Engineer: The target is a phosphoesterase from Gammaproteobacteria: MKHYQINNEQNFINLAIISDTHSYLDARILDVVERCDAVLHAGDIGDAQILNTLAEMGKTVIAVAGNNDLPQLWSAEQREIVQSLPQSVRITLPGGEIFAEHGHRLGGNPDHGALRDSHPNARIIVYGHTHKQVFDQHAEPWVLNPGAAGAIRTHGGPKCAVITADKDRWDIELFQFAEGQQQVA

The starting design is a 68-residue minibinder: MRRRFIARVRGNVLELFEIDESGNPVFIGRREFPSPEDARDEAEFLREVLEFKARLAGNEVEFVIEIR

This is the structural model for those sequences.
């Protein structure tokens, strides 16, 4: 598990949450990320160019490995990058911590109670894998899946989330976009 | 360079291989699923993802699904 700390002089962080890009990141989600300070990718990235694009926008990029982020599936030039990805992360923001993992070992309907029991120090738990956007506030920690941010199996279109965090308050905004026409040469 | 993969599905188990330049299968990984239908769906998903990735790069990939 790897730990990150994100802060700035304003003590106020906008963190984009994306997942399951599978080698393609929707341009409308890039526009959301542009307005944020940092981005967390919850796994199944597919290609290092996704991470490079986010970093080139000047964002702090945090990522976990998904079940399909296997070194052999990436190009030979990218294998060290995918091998270096942590399986889970903790992110300290103003006001608390995020725990994030891809969640492929949790199955298709993760038990949010079990997740909360395993991560009592988190303020928000983030997972991906299912491609289904979920925001569960029935108990604390809150549990979030941003949905899929790519072009494949997005269940009606690409999705993401933004966490806004300061010392006193955290808010979650969910974004959902219509399916676009994908023309690949 | 055209990359070549085999996804072998036996019941609820998916095994993934890449064929090297000598024609030999190189094991990538093995996953178990709740059902044979889930294993088959994942193999189809992997094919879809890898074909899409290849097209974005202007390349092709060969992805064969073997079901037992």
């Amino acid at each position: 598990m790897k730990h990150y700390q994100i802060n700035n002089e304003q003590n106020f962080i906008n963190l984009a949450i994306i997942s399951d890009t599978h080698s393609y990141l929707d341009a409308r989600i890039l526009d959301v990320v542009e307005r944020c300070d940092a981005v967390l990718h919850a796994g199944d990235i597919g290609d290092a160019q996704i991470l490079n694009t986010l970093a080139e926008m000047g964002k702090t990029v945090i990522a976990v490995a998904g079940n399909n982020d296997l070194p052999q599936l990436w190009s030979a030039e990218q294998r060290e990058i995918v091998q270096s990805l942590p399986q889970s992360v903790r992110i300290t923001l103003p006001g608390g911590e995020i725990f994030a993992e891809h969640g492929h070992r949790l199955g298709g309907n993760p038990d949010h109670g079990a997740l909360r029991d395993s991560h009592p120090n988190a303020r928000i738990i983030v997972y991906g894998h299912t491609h289904k956007q979920v925001f569960d506030q029935h108990a604390e920690p809150w549990v979030l899946n941003p949905g899929a941010a790519g072009a494949i199996r997005t269940h009606g279109g690409p999705k993401c989330a933004v966490i806004t965090a300061d010392k006193d308050r955290w808010d979650i905004e969910l974004f959902q976009f219509a399916e676009g026409q994908q023309q690949v040469a | 360079m055209r990359r070549r993969f085999i996804a072998r599905v036996r019941g609820n188990v998916l095994e993934l291989f890449e064929i090297d330049e000598s024609g030999n299968p190189v094991f990538i990984g093995r996953r178990e699923f709740p059902s044979p239908e889930d294993a088959r769906d994942e193999a189809e998903f992997l094919r879809e993802v890898l074909e899409f990735k290849a097209r974005l790069a202007g390349n092709e990939v060969e992805f064969v699904i073997e079901i037992r």

Where do they meet?

Analyst: The binder's helix lies against target loops carrying His22, Asp47, Ile152 and Arg153, while its strands cover target Leu70, Gln72 and Leu73. Every structure and change in binding here is computed, not measured.

Engineer: The first round is Arg3→Met + Val26→His + Leu46→Tyr + Val49→Ile. Arg3 hydrogen-bonds to the backbone of target Gln72 and Trp74, Val26 grazes Gln72, Leu46 meets target Asn68, and Val49 meets target His22 and Ile152. How does the variant compare?

Analyst: Far behind in predicted binding. Tyr46 hydrogen-bonds to target Asn68, but Met3 and His26 make no lasting contact, and Ile49 misses target Ile152. Losing Arg3's hydrogen bonds may contribute, though no edit is isolated.

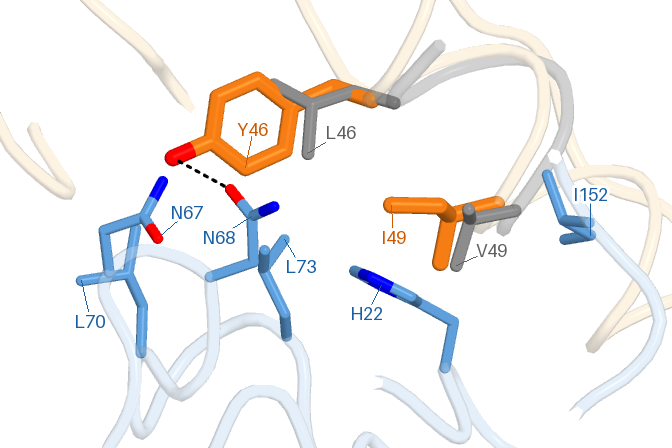
Leu46→Tyr + Val49→Ile near target His22, Asn68 and Leu73, with old side chains gray, new ones orange and target residues blue. Each close-up shows one of several predicted models, with close polar atoms joined by dashes; only those that persist from model to model count as bonds in the text.

Engineer: Helix residue Phe45 rests on target His22, His131, Ile152 and Arg153. Would Phe45→Met leave binding unaffected?

Analyst: Essentially yes, as modelled. Methionine keeps only target His131 and Arg153, while new contacts elsewhere may compensate. The ring seems dispensable, but the starting design stays the incumbent, our best so far.

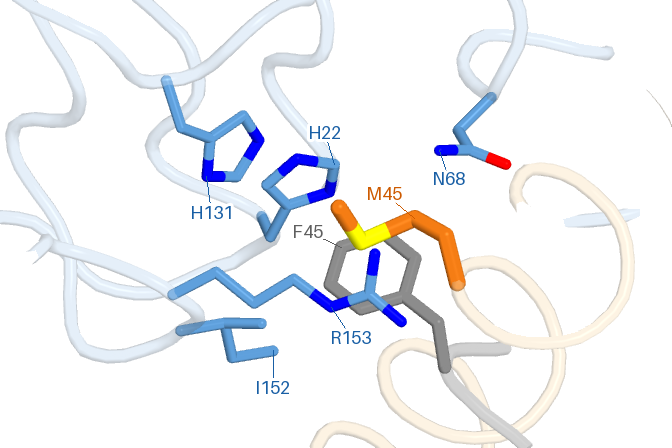
Phe45→Met beside target His22, His131 and Arg153.

Engineer: Take Arg3→Ile + Phe5→Tyr + Glu42→Leu + Leu56→Met. Arg3 holds target backbone, Phe5 touches target Leu73, Glu42 hydrogen-bonds to target Asn68, and Leu56 meets target Ser23 and Val184. Stronger, weaker or unchanged?

Analyst: Predicted much weaker, with no reliable placement on the target. Two hydrogen-bonding side chains become hydrocarbons, a possible but unconfirmed cause.

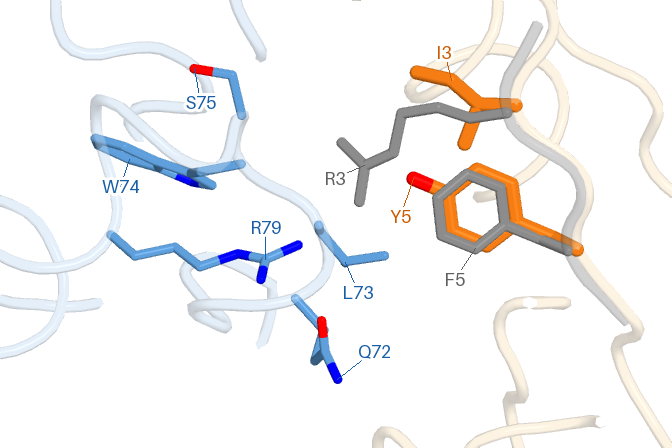
Arg3→Ile + Phe5→Tyr, overlaid on the earlier pose, near target Gln72, Leu73 and Trp74.

Engineer: On the helix, Lys53 touches target Ser23, hydrogen-bonds to target Gly46's backbone and salt-bridges target Asp47. Does Lys53→Arg bind more strongly?

Analyst: No, it is predicted weaker. Arginine hydrogen-bonds to the backbone of target Gly46 and Leu73 but loses Asp47. The charge is unchanged, so lysine's compact tip probably fits this spot better.

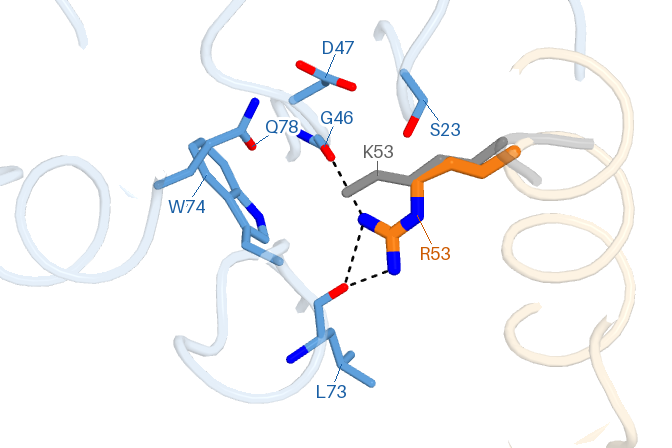
Lys53→Arg among target Ser23, Gly46, Asp47 and Leu73.

Engineer: Helix residue Glu44 only brushes target Arg153. Should Glu44→Asp keep, gain or lose binding?

Analyst: It is expected to keep it. The shorter acid is just as peripheral, so little seems at stake. Glu44 stays.

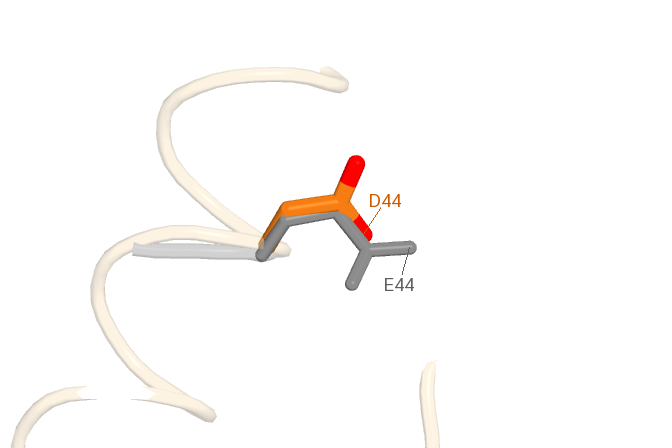
Glu44→Asp, with no target residue close enough to draw.

Engineer: Phe45→His + Val49→Ile changes two helix residues touching target His22 and Ile152. Harmful or helpful?

Analyst: Helpful, by prediction, and this becomes the incumbent. His45 hydrogen-bonds to target His22 and lies against Arg153, while Ile49 meets target His22 and Asn68. A polar ring plausibly suits those polar neighbours, but the edits share the credit.

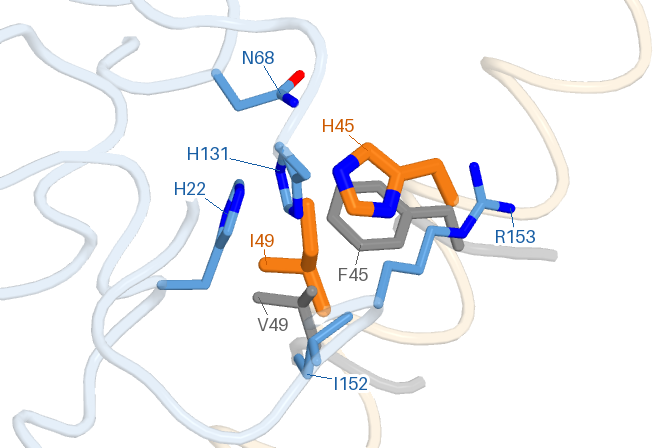
Phe45→His + Val49→Ile near target His22, Asn68 and Arg153.

Engineer: Next is Glu18→Arg + Leu46→Met + Phe52→Val + Lys53→Val. Glu18 grazes target Gln72, Leu46 meets target Asn68, Phe52 covers target Tyr24, Ala151 and Ile152, and Lys53 pairs with target Asp47. Where does it stand?

Analyst: Far behind the incumbent, with no dependable complex predicted. Valine cannot supply lysine's charge or hydrogen bonds, a likely contributor among the four edits.

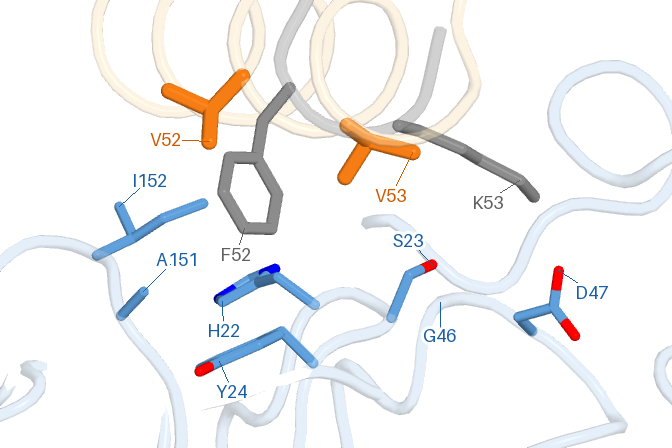
Lys53→Val + Phe52→Val near target Tyr24, Asp47 and Ile152.

Engineer: Gly29, on the third strand, makes no stable target contact. Is binding indifferent to Gly29→Asp?

Analyst: No, predicted binding rises, so Asp29 is carried forward. It rests against target Leu70, and binder Arg31 gains a hydrogen bond to target Asn68 as Glu42 loses one. The acid may help position Arg31.

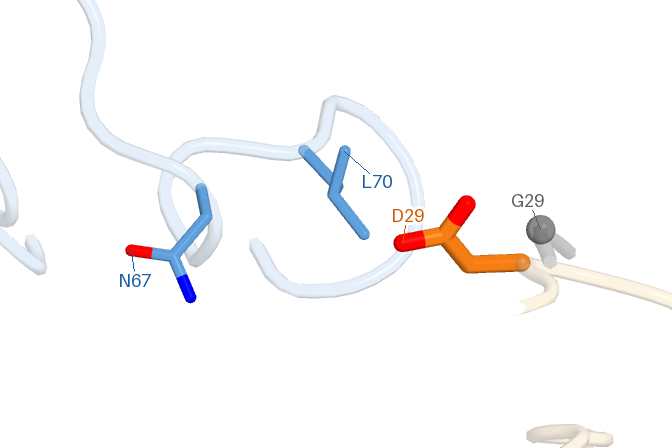
Gly29→Asp beside target Asn67 and Leu70.

Engineer: Leu16 touches target Leu73, and Leu56 touches target Ser23. How would you class Leu16→Tyr + Leu56→Ile?

Analyst: As a weaker binder, computationally. Both keep their partners, and binder His45 trades packing on target His22 for a hydrogen bond to Arg153. The contacts offer no clear explanation.

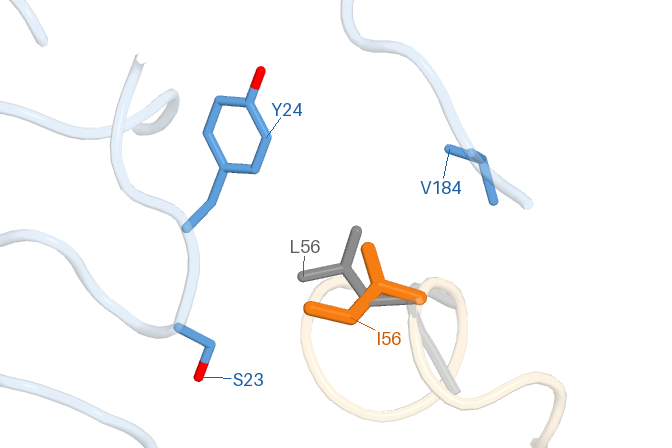
Leu56→Ile near target Ser23, Tyr24 and Val184.

Engineer: Strand residue Ile28 meets target Gln72, and helix residue Leu50 meets target Leu73. Is Ile28→Met + Leu50→Met stronger?

Analyst: No, it is modelled as weaker. Both methionines reach target Leu73, but binder Leu16 loses it. Longer, flexible chains may disturb the hydrophobic cluster there.

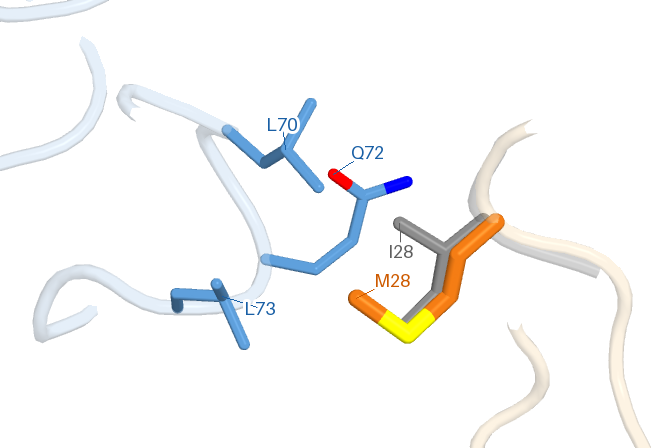
Ile28→Met near target Leu70, Gln72 and Leu73.

Engineer: Glu48 salt-bridges target Arg153, and Lys53 does so with target Asp47. Does Glu48→Met + Lys53→Glu keep, gain or lose binding?

Analyst: A large loss is expected. Both salt bridges vanish, as does binder Asp41's to target Arg153. Glu53 hydrogen-bonds to target Ser23, but an acid near Asp47 probably meets repulsion.

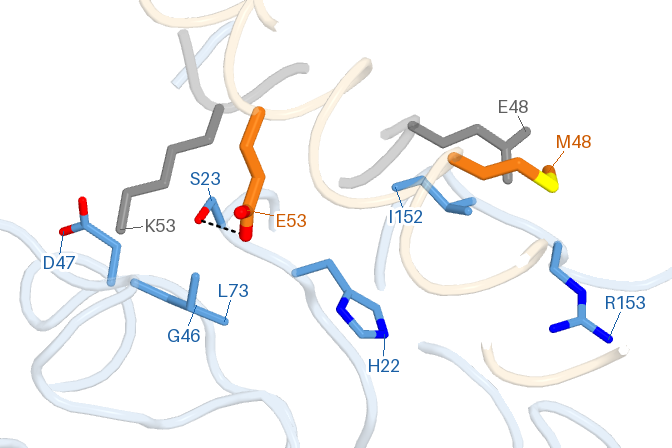
Lys53→Glu + Glu48→Met near target Ser23, Asp47 and Arg153.

Engineer: Consider Phe5→Tyr + Val13→Ile + Ser22→Arg + Glu42→Asp. Phe5 touches target Leu73, Glu42 now skims target Asn67 and Asn68, and the others have no regular contact. Help or harm?

Analyst: Predicted to help, and all four join the incumbent. Tyr5 keeps target Leu73 and adds a hydrogen bond to Gln72's backbone, while binder Arg3 regains target Trp74. The other three contribute little contact. The hydroxyl is an appealing explanation, but it is never tried alone, and Tyr5 also appears in the third round's poor variant.

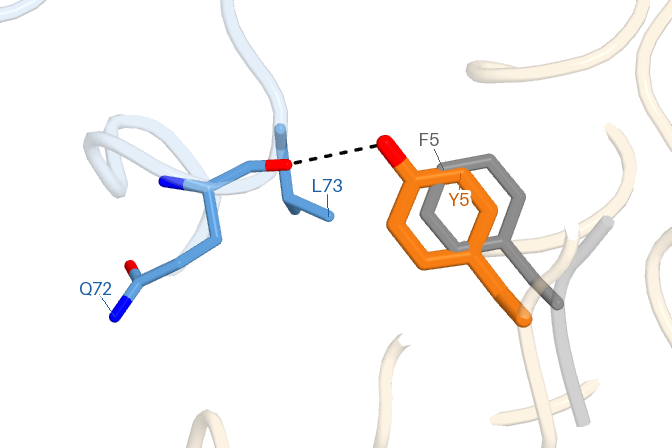
Phe5→Tyr beside target Gln72 and Leu73.

Engineer: Now Glu18→Met + Arg31→Pro + Leu50→Phe + Lys53→Arg. Glu18 skims target Gln72 and Arg79, Arg31 hydrogen-bonds to target Asn67 and Asn68, Leu50 meets target Leu73, and Lys53 holds target Asp47. How does it compare?

Analyst: Far behind in the prediction. Phe50 keeps target Leu73, but Met18 and Pro31 are disengaged, Arg53 only grazes the site, and binder Arg3 loses its hydrogen bonds. Proline may also distort the strand.

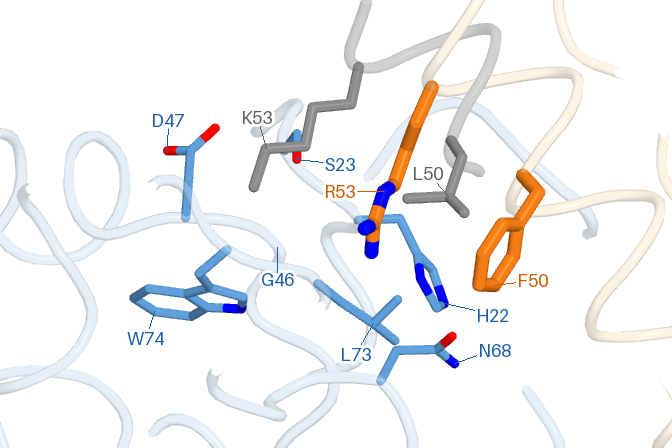
Lys53→Arg + Leu50→Phe near target Gly46, Asp47 and Leu73.

Engineer: Would Glu18→Met + Phe27→Trp + Asp29→Ala + Phe52→Ala leave binding alone? Glu18 is marginal, Phe27 has no consistent contact, Asp29 meets target Leu70, and Phe52 covers target Tyr24, Ala151 and Ile152.

Analyst: No, predicted binding drops. Met18 reaches target Gln72 and Trp27 stays uninvolved, while the alanines hardly reach target Leu70 and Ile152. Lost packing is a plausible cause.

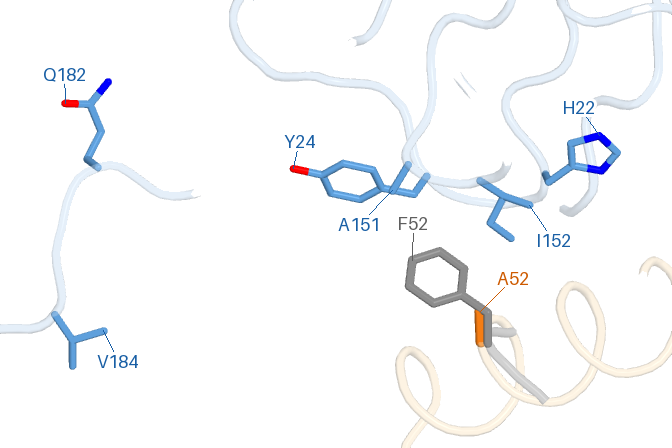
Phe52→Ala near target Tyr24, Ala151 and Ile152.

Engineer: Asp29→His changes just that neighbour of target Leu70. Stronger, weaker or unchanged?

Analyst: Weaker, as computed. Histidine still touches target Leu70, so contact alone seems insufficient. Aspartate's charge or smaller size may be what counts.

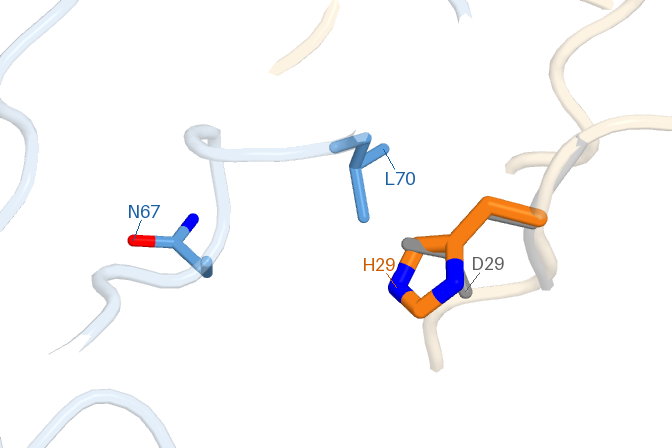
Asp29→His beside target Asn67 and Leu70.

Engineer: Phe52→Met replaces the ring on target Tyr24, Ala151 and Ile152. Is that stronger?

Analyst: No, predicted about equal, so Phe52 stays. Methionine keeps target Ile152, and binder Leu56 picks up target Tyr24. A sizeable hydrophobic side chain apparently suffices.

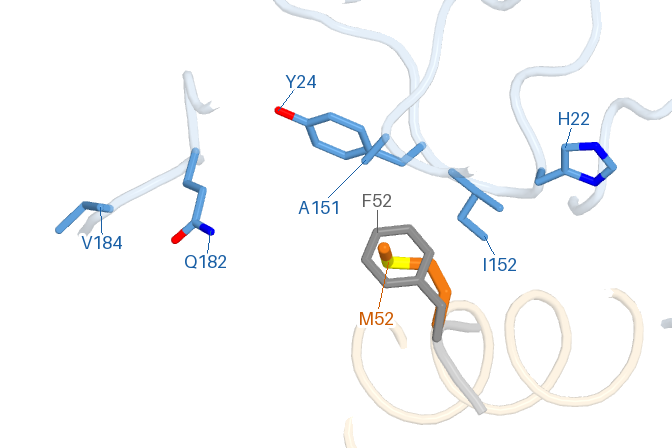
Phe52→Met near target Tyr24, Ala151 and Ile152.

Engineer: Glu18 skims target Gln72 and Arg79, and Leu46 now just grazes target Asn68 and Leu73. Does Glu18→Arg + Leu46→Val keep, gain or lose binding?

Analyst: It is expected to lose some. Val46 stays marginal, Arg18 makes no lasting contact, and binder Arg3 loses its hydrogen bonds. Another positive charge near Arg3 and target Arg79 may be unwelcome.

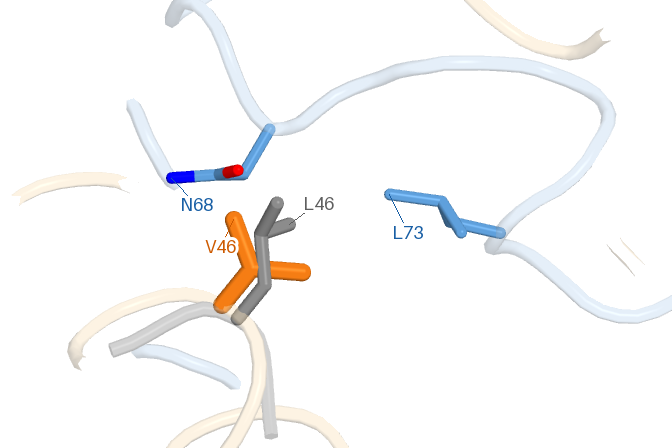
Leu46→Val near target Asn68 and Leu73.

Engineer: Which design is best overall?

Analyst: The one carrying Phe5→Tyr + Val13→Ile + Ser22→Arg + Gly29→Asp + Glu42→Asp + Phe45→His + Val49→Ile. It has a confidently modelled interface and far better predicted binding than the start: MRRRYIARVRGNILELFEIDERGNPVFIDRREFPSPEDARDDAEHLREILEFKARLAGNEVEFVIEIR

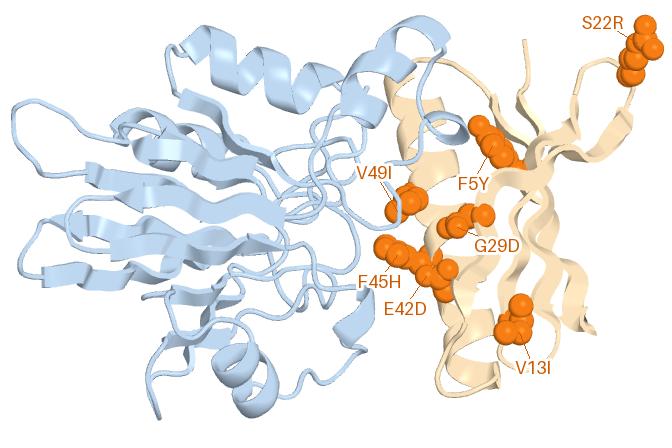
The final complex, with the target pale blue, the binder pale orange and changed side chains as orange spheres.

Engineer: What does this target want from a binder?

Analyst: On the helix, the predictions favor Lys53 against target Asp47 and the nearby backbone, acids at 41 and 48 facing target Arg153, and His45 with Ile49 over target His22. Position 52 suits phenylalanine or methionine against target Ile152.

On the strands, they favor Arg3 and Tyr5 hydrogen-bonding to the backbone around target Gln72, Asp29 beside target Leu70, and Arg31 reaching target Asn67 and Asn68. Binder Tyr5, Leu16 and Leu50 form a hydrophobic cluster around target Leu73.

The clearest substitutions to avoid are arginine at 53 and histidine at 29. Evidence from combined edits also argues against an acid or valine at 53, small residues at 52, methionines at both 28 and 50, and replacing Arg3, Glu18 or Arg31.